Recognition of a helical surface on a MerR family regulator

The surface covered by the binder is built mostly from helices, with smaller contributions from loops and a strand. It mixes tyrosines, threonines and aliphatic side chains with positively charged lysine and arginine. It belongs to a MerR family transcriptional regulator from Alphaproteobacteria, and the sequence shown may be only one domain of that protein.

Target sequence: MSTATVGSRGKMRKLEKKPVTIGRLAKASDVKVTTIRYYESIGLIDPPDRSEGGQRIYDQKAVERMRFIRHARDLGFPLEAIRELIALSRNEDRSCAEVDEIARRHAEDIKQRIKRLKSLERELNRMIMECSVDRISDCRVIEILSNHELCATGHQ

The binder is a miniprotein of 67 residues, with two helices joined by a loop.

Starting binder sequence: SKELEAKKEEAIRATGKAYIDAIEDIDEELAEEEEDGEVKEKKREALIAQAIEDTFELLAWVLAELQ

In silico complex, binder last:
């Protein structure tokens, strides 16, 4: 029996079978509320329906989609690769070859990221040898990280 | 480049909006509780502190993804 007696019974029907608030979605998917809101704002997930009280409500497909996104992120897929995977998953006629191509591009991107991370590591080691400040706002390391220009080809 | 800076600005704006929206969620959920006002305020402070931490983590991830 549904216990959706909170002033949103329609929210708990089956939708309907037990509508999911953003807090429950976050718990069910292990994705923070701020991250779910961010994904909505960039169009990675569809906007949810709203309850009569104005709360976002989600269904089981949203839970599955969020879990998929979380797992892909755990595997290191960048955001744009996740978009491609979601688009492919919506078409049941897509072949595994298309998914393999995305994975292969991701592997190449990982190689490039490792290269950039190694450049960052070298730069951080150099800055540590130079940094002698007692205030974080004056620290060279913080300045560089805030600048977001630390990559193999363009960092300063 | 101008393109990279624009993407960085958009990422900061989007994560900031996500934070503000999360604060609204916190306030909506607390408004439905029947607890003492002092208890609600302590809960709010803890939830906001967590949201701030989550927002910085999110922003760091988003900026790392930009190229």
């Amino acid at each position: 029996m549904s216990t959706a007696t909170v002033g949103s019974r329609g929210k708990m029907r089956k939708l309907e079978k037990k509508p999911v608030t953003i807090g429950r979605l976050a718990k069910a998917s292990d994705v923070k509320v701020t991250t779910i809101r961010y994904y909505e704002s960039i169009g990675l997930i569809d906007p949810p329906d709203r309850s009569e009280g104005g709360q976002r409500i989600y269904d089981q497909k949203a839970v599955e989609r969020m879990r998929f996104i979380r797992h892909a992120r755990d595997l290191g897929f960048p955001l744009e690769a996740i978009r491609e995977l979601i688009a492919l998953s919506r078409n049941e006629d897509r072949s595994c070859a298309e998914v393999d191509e995305i994975a292969r591009r991701h592997a190449e991107d990982i190689k490039q990221r490792i290269k950039r991370l190694k450049s960052l590591e070298r730069e951080l080691n150099r800055m540590i040898m130079e940094c002698s400040v007692d205030r974080i706002s004056d620290c060279r390391v913080i300045e560089i990280l805030s600048n977001h220009e630390l990559c193999a080809t363009g960092h300063q | 480049s101008k393109e990279l800076e624009a993407k960085k600005e958009e990422a900061i704006r989007a994560t900031g909006k996500a934070y503000i929206d999360a604060i609204e969620d916190i306030d909506e959920e607390l408004a439905e509780e029947e607890e003492d006002g002092e208890v609600k305020e302590k809960k709010r402070e803890a939830l906001i502190a967590q949201a701030i931490e989550d927002t910085f983590e999110l922003l760091a991830w988003v900026l790392a993804e930009l190229q």

Every structure described here is computed, and every statement about binding is inferred from those models, with no measurement behind it.

In the starting complex, the binder's first helix lays A14, T15 and A18 against target Y38, while binder D21 and D25 form salt bridges with target R37. From the second helix, L58 and V62 also meet Y38, D54 lies against target K32, W61 against target R73 and L79, and E65 against target P78. Each mutant is made from the best design so far, called the current lead, and compared with it. Replacements always refer to the binder.

With A18Y, predicted binding is weaker. The original alanine, in the first helix, sits against target R37 and Y38, and the tyrosine mutant cannot be placed on the target with confidence. A likely reading is that the helix approaches too closely here to admit a ring. The starting design remains the current lead.

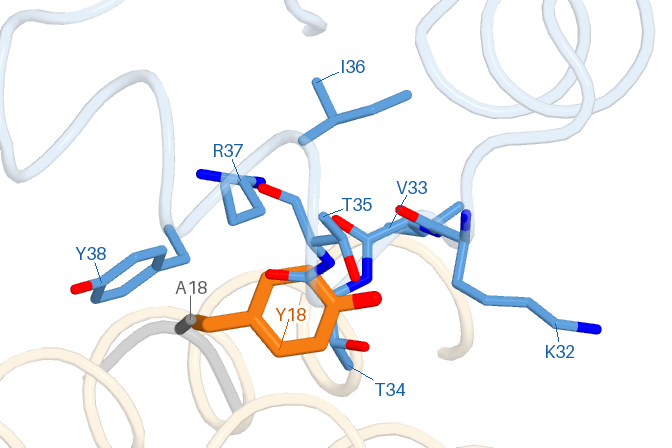
A18Y is overlaid on the earlier pose near target T34, R37 and Y38, with the old side chain gray, the new one orange and target residues blue. Each close-up shows one of several predicted models, with close polar atoms joined by dashes; the discussion ignores those that don't recur across predictions.

A51Y is predicted to diminish binding. Alanine at this second-helix position only grazes target T34, and with tyrosine the model finds no dependable binding arrangement. A faint contact need not mean that there is space for a large side chain. The replacement is dropped.

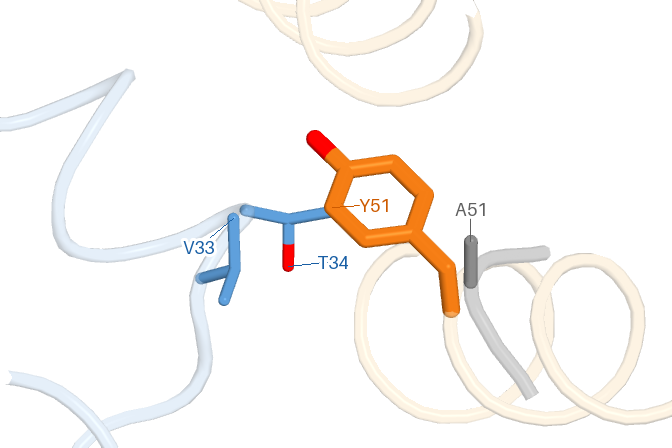
A51Y is overlaid on the earlier pose beside target V33 and T34.

For F56K, predicted binding is much stronger. Neither the phenylalanine nor the lysine at this second-helix position keeps a steady contact with the target, so direct contacts do not explain the gain. Lysine is comfortable in helices and in water, and it adds positive charge to a very acidic binder, which may favor the binder's own fold. This mutant becomes the current lead.

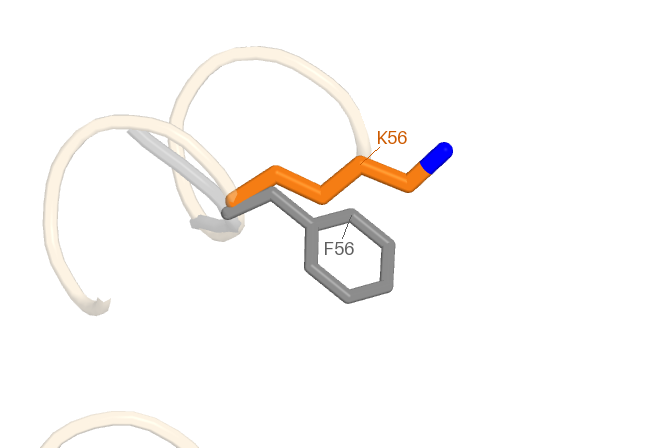
F56K is shown with no target residue near enough to be drawn.

The W61E mutant is about level with the current lead by the score. The tryptophan in the second helix rests on target R73 and L79, whereas the glutamate has no lasting partner. Elsewhere, salt bridges appear from binder E57 to target K32 and from binder E65 to target R73. These may offset the lost packing, but the lead keeps its tryptophan.

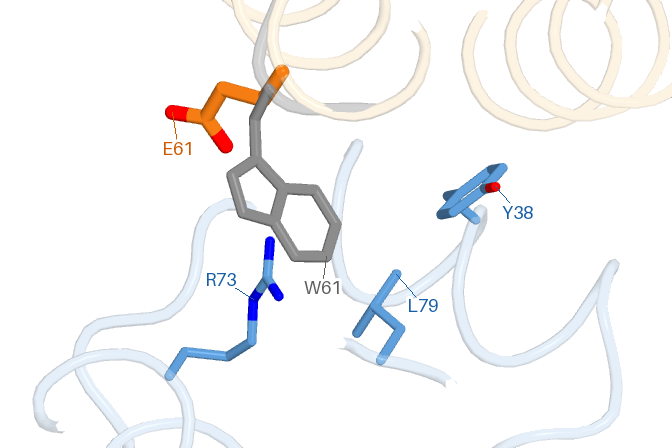
W61E is shown with target Y38, R73 and L79.

D21W+E29Y+Q50W+A51H is predicted to diminish binding greatly. In the current lead, binder D21 lies against target R37 and E29 hydrogen-bonds to the backbone of target G23, while Q50 and A51 just reach target K32 and T34, respectively. The mutant has no reliable docked structure. Four new rings and two lost carboxylates could bring both crowding and a poorer charge match, and no single replacement can be blamed. All are discarded.

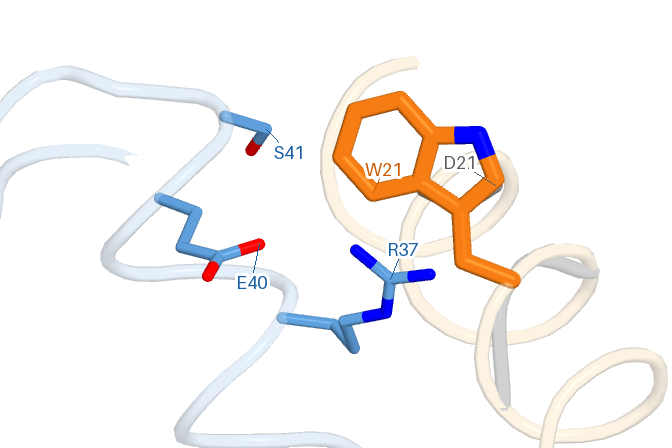
D21W is overlaid on the earlier pose near target R37, E40 and S41.

Predicted binding is much weaker with A18I. The alanine's fit against target R37 and Y38 again gives way to an uncertain placement of the whole binder. Isoleucine is nonpolar like alanine, but larger and branched close to the backbone. Together with the tyrosine result, this suggests that the site has room for little more than a methyl group, and alanine stays.

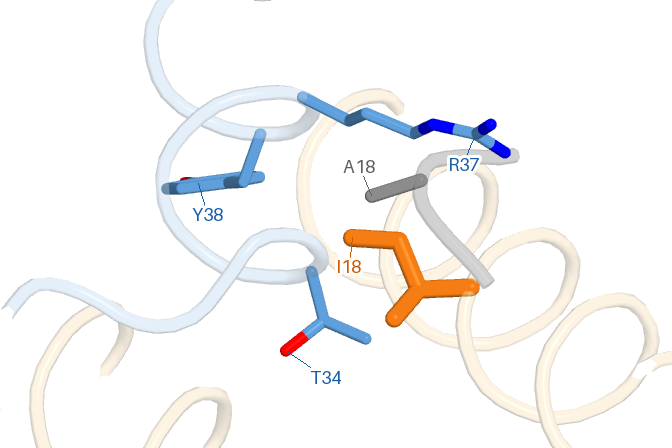
A18I is shown with target T34, R37 and Y38.

The mutant A18L+E28K+Q50I+E65D is far inferior by the score. It enlarges binder A18, reverses the charge of E28, which forms a salt bridge with target R56, and alters the marginal Q50. It also shortens E65, which in the current lead lies on target P78 and hydrogen-bonds to the backbone of L79. No trustworthy complex emerges. Crowding at position 18 would fit the earlier mutants, although the other replacements may contribute, and none is kept.

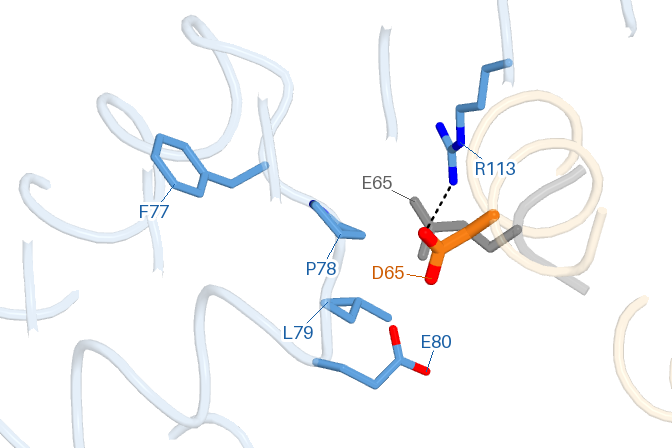
E65D is shown with target F77, P78, L79, E80 and R113.

D21L+E32D+A51S+D54E leaves predicted binding essentially unchanged. Leucine at position 21 lies against target R37 as the aspartate does, while binder positions 32 and 51 still only brush target Q55 and T34. At position 54, glutamate keeps the packing on target K32 and T34 but exchanges the salt bridge with K32 for a hydrogen bond to T35. Binder A22 also gains contact with target V33, and W61 with target I82. These moderate changes seem tolerable as a group, and the current lead stands.

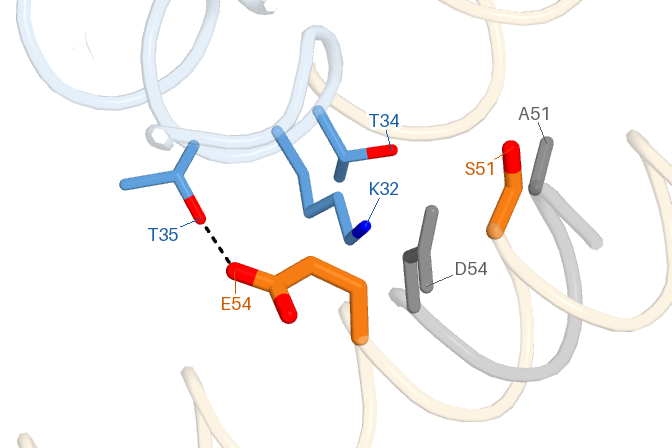
D54E and A51S are shown with target K32, T34 and T35.

A22Y makes predicted binding much weaker. The alanine in the first helix sits against target T34, and the tyrosine touches both T34 and V33. The wider contact does not account for the loss, though fitting a ring here may strain the way the helix lies on the target. Touching more of the surface is no guarantee of a better design, and the alanine is retained.

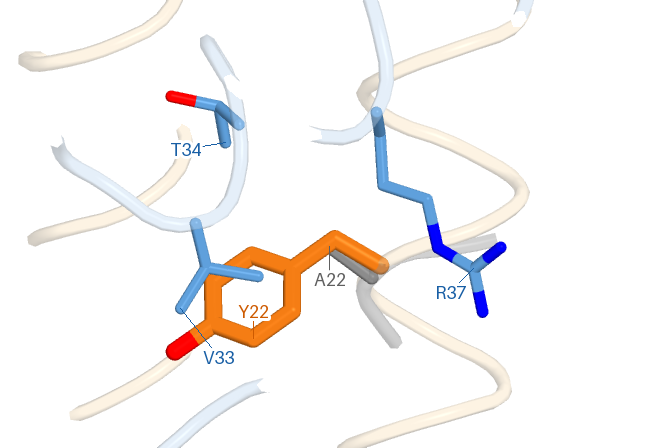
A22Y is shown with target V33, T34 and R37.

With A22M+E29L+D54R+V62M, predicted binding is far weaker. Methionines replace the smaller residues that meet target T34 and Y38, and leucine cannot make the hydrogen bond from binder E29 to the target G23 backbone. Arginine puts a positive charge where binder D54 pairs with target K32. The model cannot settle on a complex, and any of these changes could be responsible. The set is rejected.

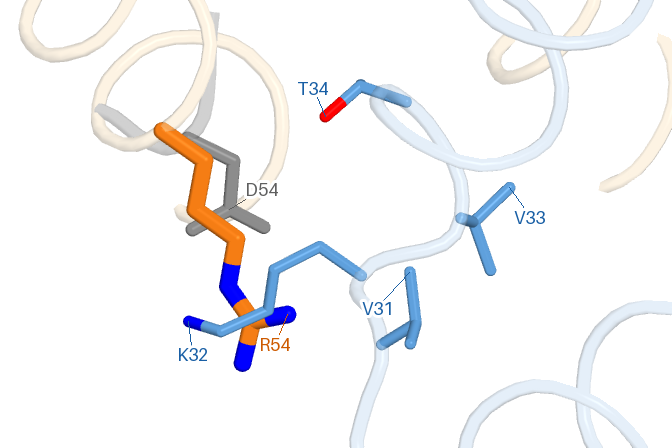
D54R is overlaid on the earlier pose near target V31, K32, V33 and T34.

A14P+A18T+E41K+E65D is also predicted to diminish binding sharply. Both alanines normally face target Y38, binder E41 has no regular target partner, and E65 meets target P78 and the L79 backbone. The mutant's position on the target is uncertain. Proline tends to disrupt a helix, and threonine adds a branch at the apparently tight position 18, but their effects cannot be separated from the rest. The current lead is unchanged.

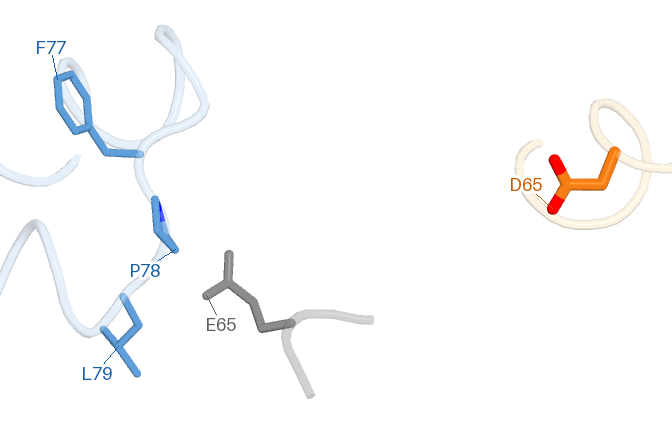
E65D is overlaid on the earlier pose beside target F77, P78 and L79.

E65A has little effect on predicted binding. Alanine gives up both the contact with target P78 and the hydrogen bond to the L79 backbone, while binder D25 gains packing against target R37. The interactions at this end of the second helix therefore appear dispensable, or at least easily compensated. With no gain to adopt, the glutamate stays.

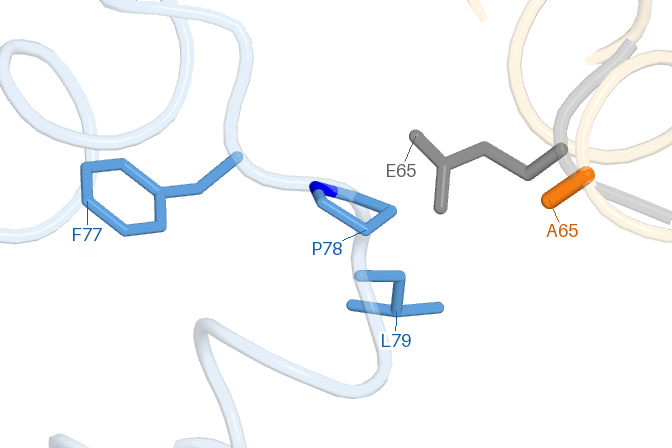
E65A is shown with target F77, P78 and L79.

The V62T mutant is inferior by the score. Threonine has nearly the shape of valine and still lies against target Y38, but binder T15 loses its contact with that ring and L58 loses its contact with target T35. A hydroxyl group may be poorly accommodated in this largely nonpolar cluster, loosening the packing around it. The replacement is not carried forward.

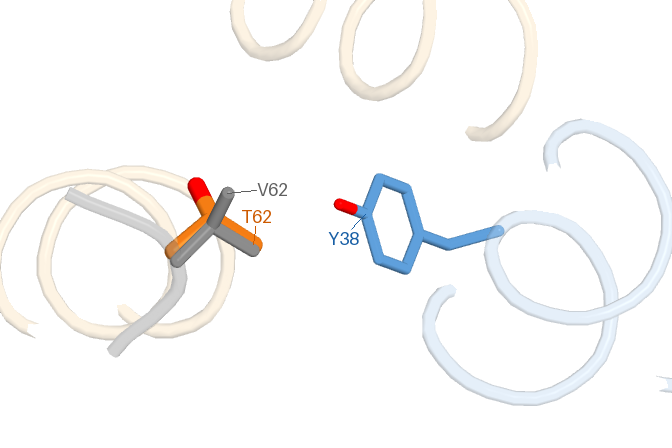
V62T is shown with target Y38.

A14L is predicted to boost binding. Both alanine and leucine at this first-helix position rest on target Y38, so the partner is the same. Leucine suits a helix and offers more nonpolar surface, and it probably covers the ring more fully. Unlike position 18, one turn along, this site seems to have room to spare. The current lead now carries A14L+F56K.

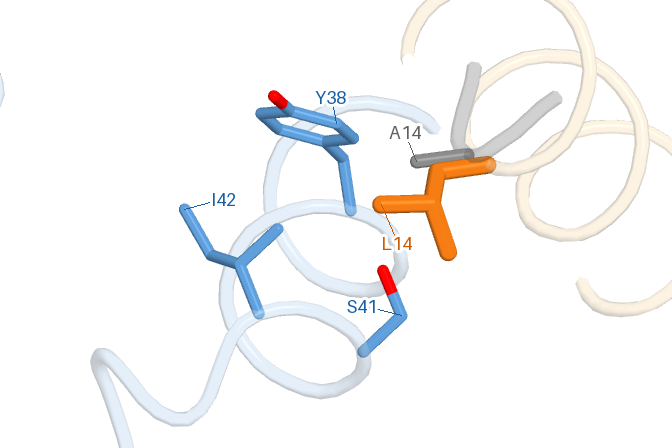
A14L is shown with target Y38, S41 and I42.

With E33S, predicted binding is about the same. This binder loop position holds no steady contact with the target as either residue. Nearby, binder E32 gains a hydrogen bond to target Q55, while E29 loses its bond to the target G23 backbone. The exchange appears to be even, and the current lead is retained.

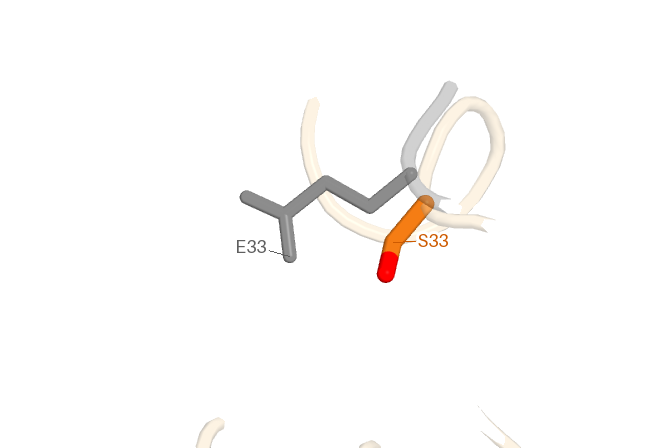
E33S is shown with no target residue within drawing range.

V62A neither boosts nor diminishes predicted binding appreciably. Alanine only just reaches target Y38, where valine makes full contact, but binder W61 now lies against that ring and may make up the difference. Set beside V62T, which was tested on an earlier lead, this suggests that position 62 tolerates lost bulk better than added polarity. The lead keeps valine.

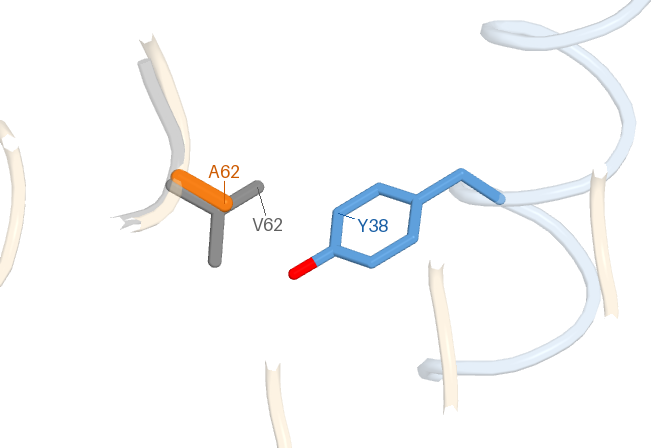
V62A is shown with target Y38.

The I20K mutant is comparable to the current lead by the score. Neither side chain at this first-helix position engages the target steadily, and a salt bridge between binder D25 and target R56 disappears without evident cost. Exchanging a hydrophobic residue for lysine away from the interface is thus no general recipe for improvement. The replacement is set aside.

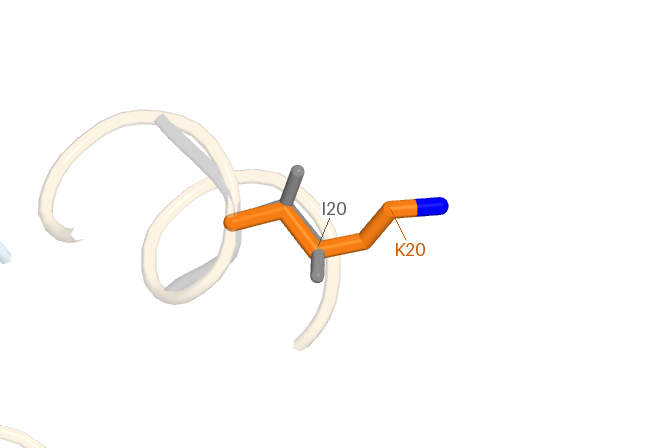
I20K is shown with the old binder overlaid on the new pose and no target residue close enough to draw.

For E34D+I48V+V62A+A64S, predicted binding is stronger. Binder position 34 in the loop and positions 48 and 64 in the second helix have no steady target contact before or after. Alanine at position 62 again draws back from target Y38, while binder W61 gains contact with Y38 and Y39, and L58 with target T34. The salt bridge from binder D25 to target R56 is lost. Closer seating of the second helix may explain the gain, but V62A alone makes little difference, so the credit belongs to the combination. It becomes the current lead.

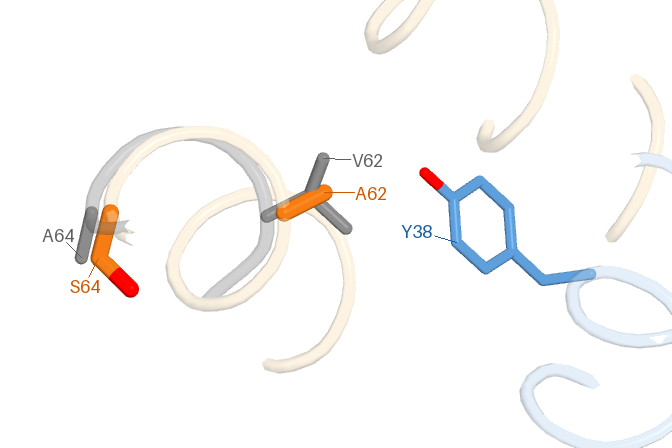
V62A and A64S are shown with target Y38.

This last lead, A14L+E34D+I48V+F56K+V62A+A64S, is the best design overall. Its predicted binding is much stronger than that of the starting design, and its interface is modelled with confidence.

Final binder sequence: SKELEAKKEEAIRLTGKAYIDAIEDIDEELAEEDEDGEVKEKKREALVAQAIEDTKELLAWALSELQ

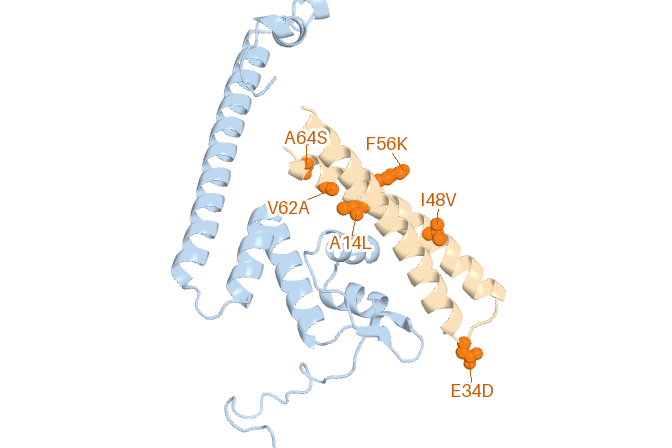
The whole final complex has the target in pale blue and the binder in pale orange, with side chains that differ from the start as orange spheres.

On this target, the predictions favor a largely nonpolar enclosure of Y38, formed by binder L14, T15, A18, L58 and W61. Leucine is preferred to alanine at position 14, whereas positions 18 and 22 do best with alanine among the residues tried, and position 51 does better with alanine than with tyrosine. Position 62 accepts valine or alanine. Around this core, the best model pairs binder D25 with target R37 and binder D54 with target K32, and binder E29 and E32 hydrogen-bond to target T21, the G23 backbone and Q55. Acidic side chains suit these places, although no mutant shows any one of them to be essential, and W61 and E65 can each be replaced at little predicted cost.

The predictions disfavor bulky side chains where the binder passes close to target T34 and R37, and threonine at position 62 beside Y38. They also favor lysine over phenylalanine at binder position 56, a reminder that a large predicted gain can come from a residue with no steady contact with the target.